# Mutating a minibinder against Endonuclease III

Target, Endonuclease III: MTAKGTYTLLLTLREPTTITFGAAGERDLAAGGYAYTGSAFGTGGFARIDRHRKLASGGQDVRHWHVDYLLGHPETALTDVLKTVGEDVECPVARTIATEATPIDGIGASDCDCDTHLAYAPDVEDLRQIVERAHESAQAGD

Starting binder: QNFFDEEFPSAIMREAYYLILRYSEEKTEDELFALIAEQMSPEEAEDFRDDFSHLHYRVVRRLEKERRRQQ

Predicted starting complex, target first:
Amino acid sequence: MTAKGTYTLLLTLREPTTITFGAAGERDLAAGGYAYTGSAFGTGGFARIDRHRKLASGGQDVRHWHVDYLLGHPETALTDVLKTVGEDVECPVARTIATEATPIDGIGASDCDCDTHLAYAPDVEDLRQIVERAHESAQAGD
Amino acid sequence: QNFFDEEFPSAIMREAYYLILRYSEEKTEDELFALIAEQMSPEEAEDFRDDFSHLHYRVVRRLEKERRRQQ
């Protein structure tokens, strides 16, 4: 019931868009696919993904986290979520994705050693495969 | 040491951060949430519960990591 772990959100951005991520500032984002990696180790576990879905669908207007500005943007669609159950591998997964895709500097990483948890690729399906491999590699314990 | 200062786009997140930082060794997550929720409607509190729990996990994890380094 209260499953916990690491997740990556797969998003599409329909149009090139400048997004202000609160105090982290502006980023000029190209249309295409985006991968945001986070953790779900709070009491509700993966219910945090349901919170992200509600925000993405326009179900709430308050922005508490950097990712909320992207997730709640009208040109953004949440298309999939990939998970690693039971392990906090947020930073390893984010680092692996950033080596194969294009990192968007400084988003969601303030309390860890990696530079960013947000990455881009023009084709969201190519990005999905990158994300799948990143989660598989993190589970292997490399 | 304000590792979340640049990531707090809302005043309520900043207040929750400092509440956890100051009282996490004395109060449970539920007790701390009840204090924050006093300033919210029931609907606002329901919507905030996950964000609070996520913040609580990250703050407590950071404090435990720092304590371990000092030993």

All structures were predicted and each effect came from comparing modelled interfaces, so nothing here was measured.

## P9->T, D51->Y and L55->I

The predicted effect of these mutations was neutral. T9 added hydrogen bonds to the target backbone at R63, H64 and W65. Y51 gave up the aspartate's salt bridges to target R48 and R51 for hydrogen bonds and packing around target R51 and D68, while I55 still lay against target W65. Gains and losses may have cancelled, and the starting design stayed.

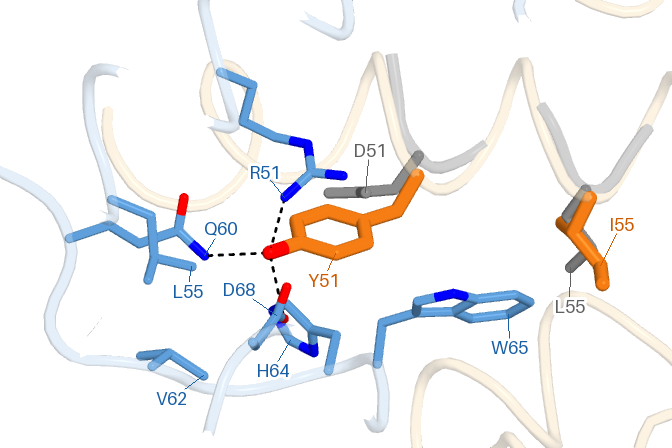
D51->Y and L55->I near target R51, H64, W65 and D68, with old side chains gray, new ones orange and target residues blue. Throughout, dashed lines are the polar contacts of just the one model drawn; the description keeps to bonds found in a majority of the models.

## E6->N, M13->Q and R61->K

This mutant had a negative predicted effect. N6 lacked the backbone hydrogen bond to target H66, though Q13 gained a hydrogen bond to target H64. Arginine 61 had bridged target D88 and D111, whereas lysine, with its smaller charged group, reached only D88. Either loss could have contributed.

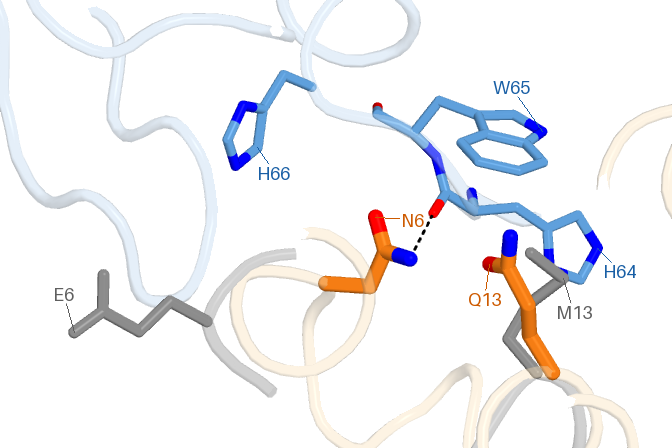
E6->N and M13->Q by target H64, W65 and H66, with the old binder overlaid on the new pose.

## Y57->W

The predicted effect was positive, making this the best design so far. Tryptophan kept the tyrosine's packing against target F41 but lost its hydrogen bond to target D88. A broader ring may cover this aromatic patch better, although no new contact accounted for the gain.

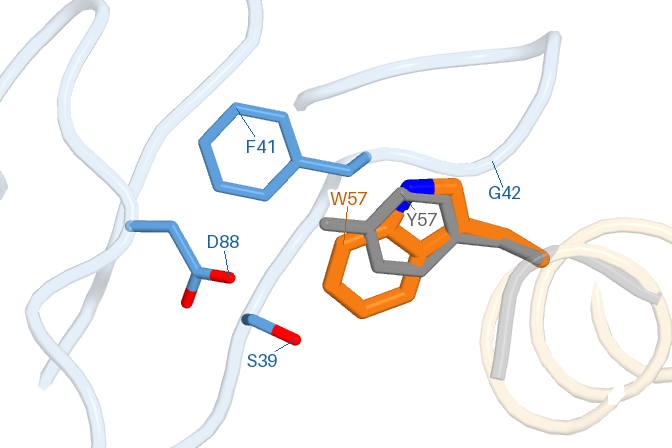
Y57->W beside target F41, G42 and D88.

## F3->S, F8->W and I12->Y

Together these came out negative in the prediction. The original residues, all near the binder's N-terminus, had only brushed the target, and no replacement held a steady contact. Nearby, binder P9 lost its packing on target Y69 and binder S10 its hydrogen bond to target H64, suggesting that the loop had been disturbed.

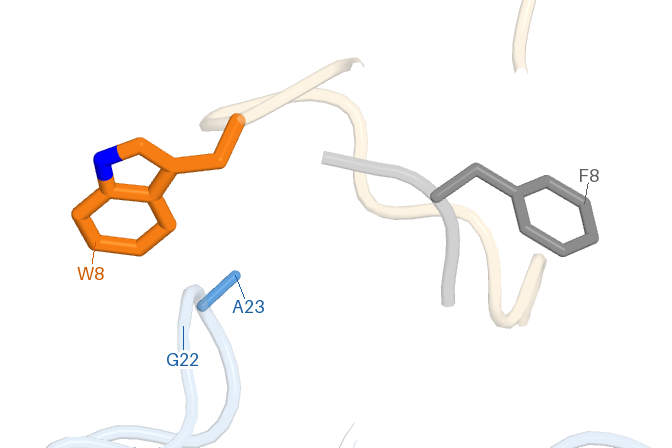
F8->W near target G22 and A23, with the old binder superimposed on the new pose.

## R62->Y

No real change was predicted, and the mutation was not kept. The arginine, in helix 4, had only grazed target D111, and tyrosine found no lasting partner, so there was probably little to lose.

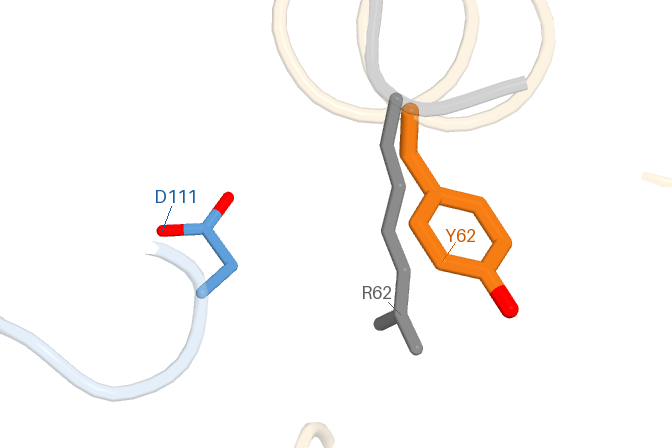
R62->Y and target D111.

## L55->F

Here the predicted effect was strongly negative. Both side chains packed from helix 4 against target W65. Binder H54 and R58 gained hydrogen bonds to target S39, while binder P9 and D50 lost packing on target Y69 and R51. The rigid ring may have been too bulky, shifting how the binder sat.

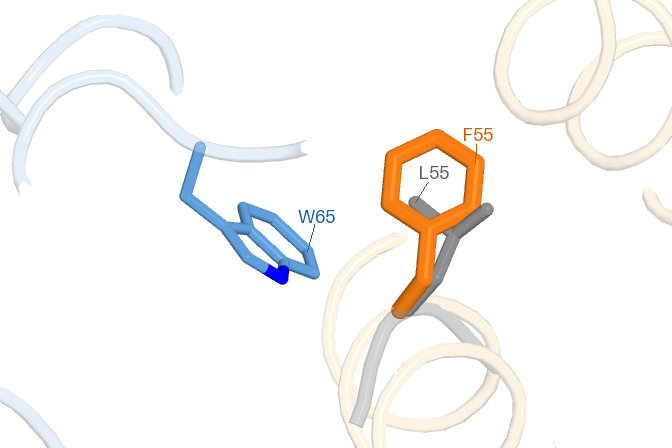
L55->F next to target W65.

## E7->A, M13->A and R61->Q

The prediction for this trio was negative. A7 could not make the glutamate's hydrogen bond to target S110, and A13 reached target W65 but no longer H64. Uncharged Q61 lost the salt bridges to target D88 and D111. With contacts removed at all three sites, no single mutation could be blamed.

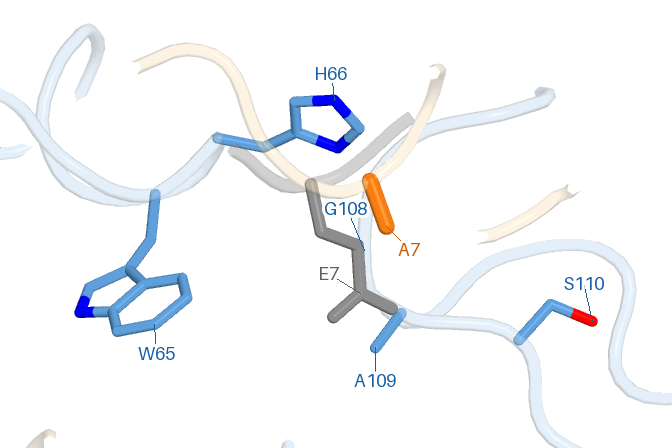
E7->A among target W65, H66, A109 and S110.

## R58->L

This mutation had a positive predicted effect and joined W57 in the best design so far. The arginine in helix 4 had made a hydrogen bond to target S110 and a salt bridge to target D111. Leucine packed against target W65 instead. Covering that ring was plausibly worth more than polar contacts that must compete with water.

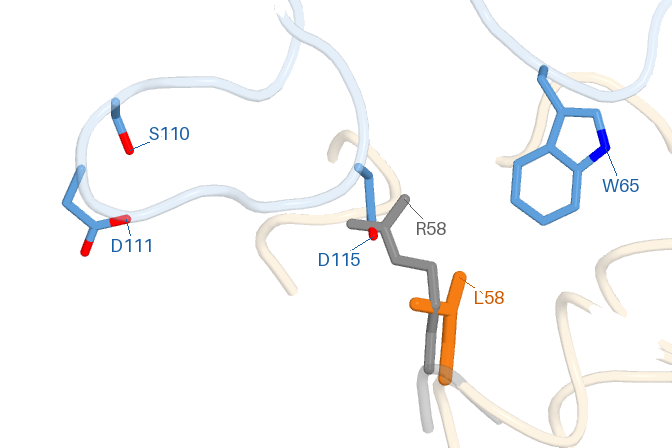
R58->L with target W65, S110 and D111.

## F4->G

The predicted effect was negligible, so F4 stayed. Glycine removed the packing of this helix 1 phenylalanine against target W65, which suggests that the contact was dispensable.

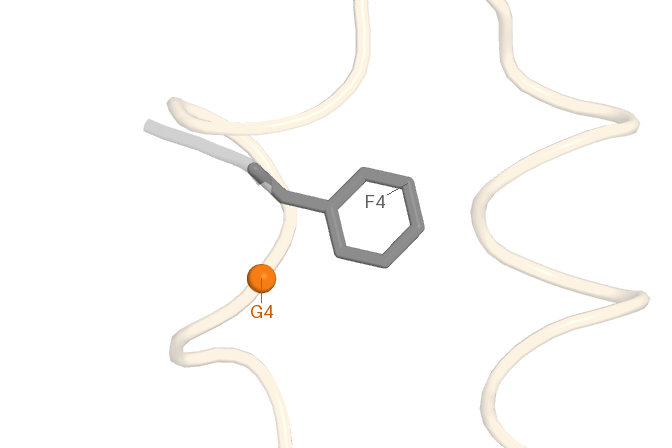
F4->G with the old binder overlaid on the new pose and no target residue near enough to draw.

## K65->R

The prediction hardly moved, and lysine was retained. Late in helix 4, it had no stable target contact, and arginine only skimmed target D111 without forming a salt bridge.

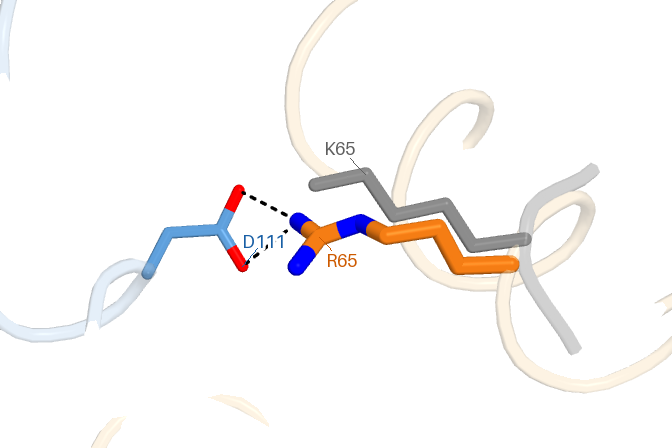
K65->R and target D111.

## D5->T, P9->S and S53->N

The combined predicted effect was positive, and all three entered the best design so far. P9 had simply rested on target H64. Serine, which has the backbone NH and hydroxyl that proline lacks, hydrogen bonded to target H66 and the backbones of target A23 and H64. Binder E7 also gained a backbone pairing with target H66.

N53 turned a faint contact with target T43 into packing and a hydrogen bond to its backbone, while T5 went from no steady contact to brushing target H66. The loop bonds are a tempting explanation, but no mutation was isolated, and T9 had made related bonds in a neutral mutant.

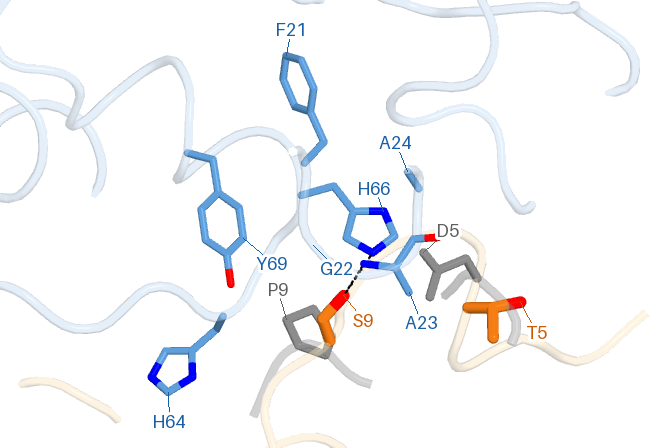
P9->S and D5->T near target A23, H64, H66 and Y69.

## E6->F, Y18->R and W57->R

A large negative effect was predicted. R57 still lay against target F41 and G42 and even added a salt bridge to target D88, but it may have covered the patch less well than tryptophan. F6 traded packing on target S110 for a backbone hydrogen bond to target H66, and binder position 18 stayed off the interface. Binder S9 also lost its bonds to target A23 and H66, so the cause remained uncertain.

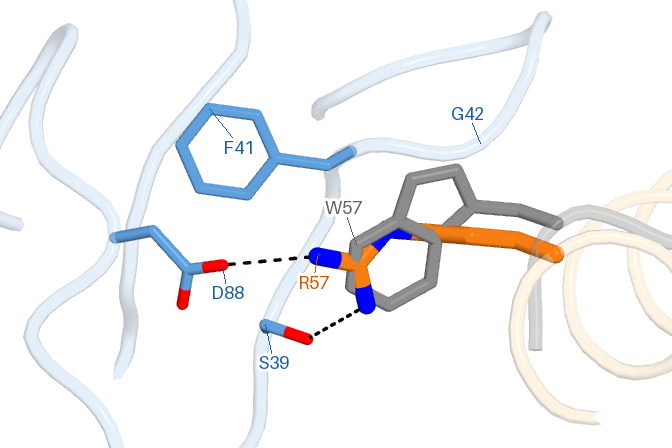
W57->R beside target F41, G42 and D88.

## E7->D

The predicted effect was about nil, and E7 was kept. The shorter aspartate retained the backbone pairing with target H66 but lost the hydrogen bonds to target S110 and the packing on target W65, G108 and S110. The main chain may therefore matter more here than the side chain's reach.

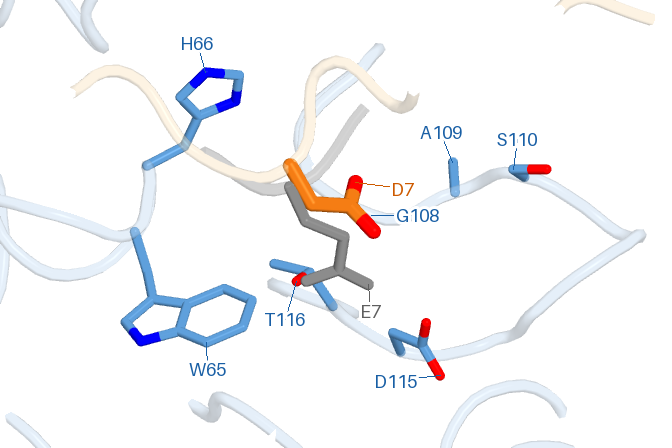
E7->D near target W65, H66, G108 and S110.

## F8->M, F48->V and K65->T

This set gave a negative predicted effect. M8 and V48 still touched target W65 and H64 respectively, and T65 lost only a marginal contact with target D111. However, binder S9 lost its bonds to target A23 and H66, and binder M13 left target W65. The two phenylalanines may have helped hold this region in shape.

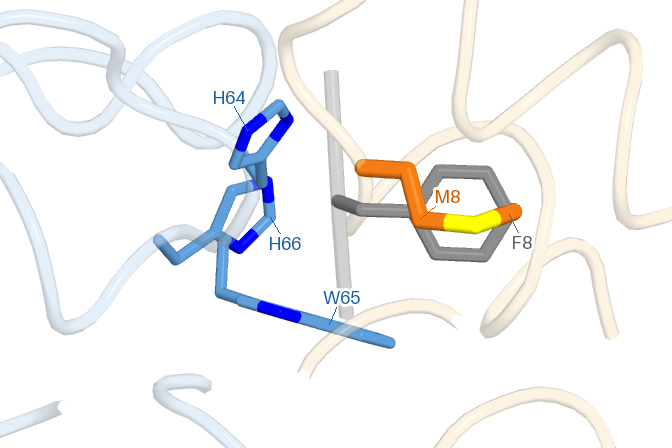
F8->M by target H64, W65 and H66.

## I12->V, E29->M and W57->E

The predicted effect was sharply negative. V12, like isoleucine, only grazed target H64. M29 lost the hydrogen bond from helix 3 to target T43, and binder N53 lost its bond to that residue too. E57 still contacted target F41 and G42, but replaced a large ring with a negative charge near target D88, probably a poor match.

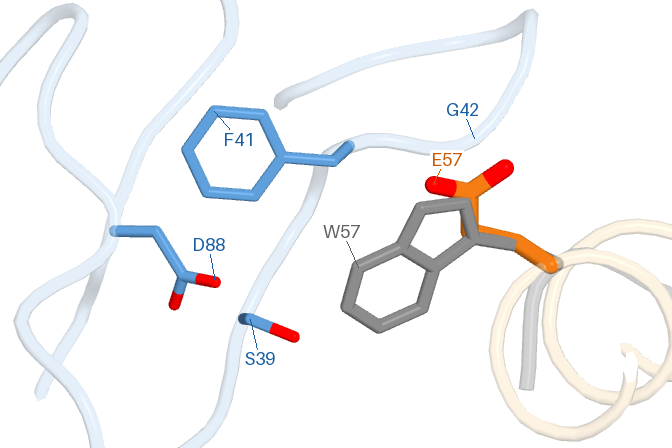
W57->E with target F41, G42 and D88.

## F8->Y, D51->Y and L58->W

These mutations were strongly negative in the prediction. Y8 kept the packing on target W65, but binder S9 lost its bonds to target A23 and H66. Y51 again sacrificed the salt bridges to target R48 and R51, and W58 contacted target D111 in place of W65. Since Y51 had also appeared in a neutral mutant, it may not explain the drop alone.

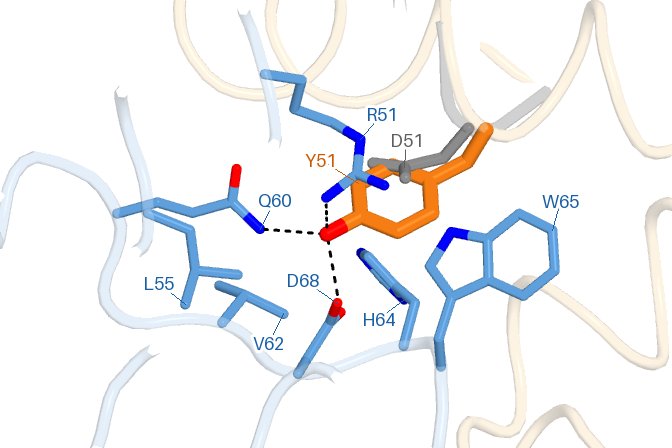
D51->Y among target R51, Q60, H64, W65 and D68.

## What this target wants from a binder

The best design overall carried D5->T, P9->S, S53->N, Y57->W and R58->L, and its predicted interface was confident and far better than the starting one.

Final binder: QNFFTEEFSSAIMREAYYLILRYSEEKTEDELFALIAEQMSPEEAEDFRDDFNHLHWLVVRRLEKERRRQQ

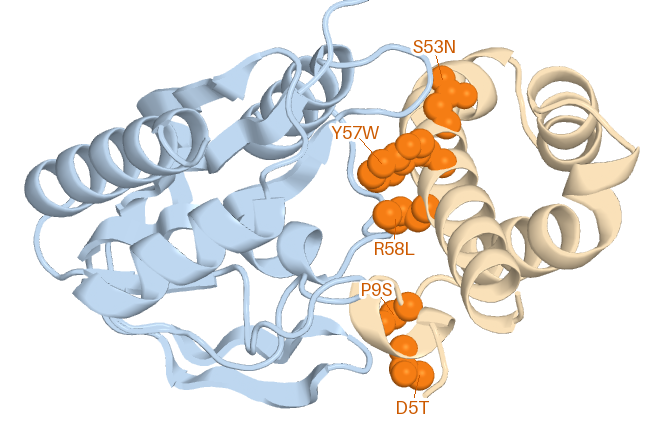
The final complex, with the target pale blue, the binder pale orange and the mutated side chains as orange spheres.

The predictions favored hydrophobic cover for target H64 and W65, supplied by binder F8, M13, F48, L55 and L58, and a large aromatic at binder position 57 against target F41. W57 and L58 had the clearest support, since each helped alone despite giving up polar contacts.

Around that core, the favored design used binder E7 and S9 to hydrogen bond along target H64 to H66, and polar E29 and N53 to engage target T43. Acidic binder D47, D50 and D51 faced target K54, R48 and R51, while binder R61 bridged target D88 and D111. These preferences were less certain, as most were changed only in groups and D47 and D50 never were.

The predictions argued against phenylalanine at binder position 55 and, from combined mutants only, against a charge at 57, tryptophan at 58, or replacing F8 or R61. The single mutations at binder positions 4, 7, 62 and 65 made little predicted difference.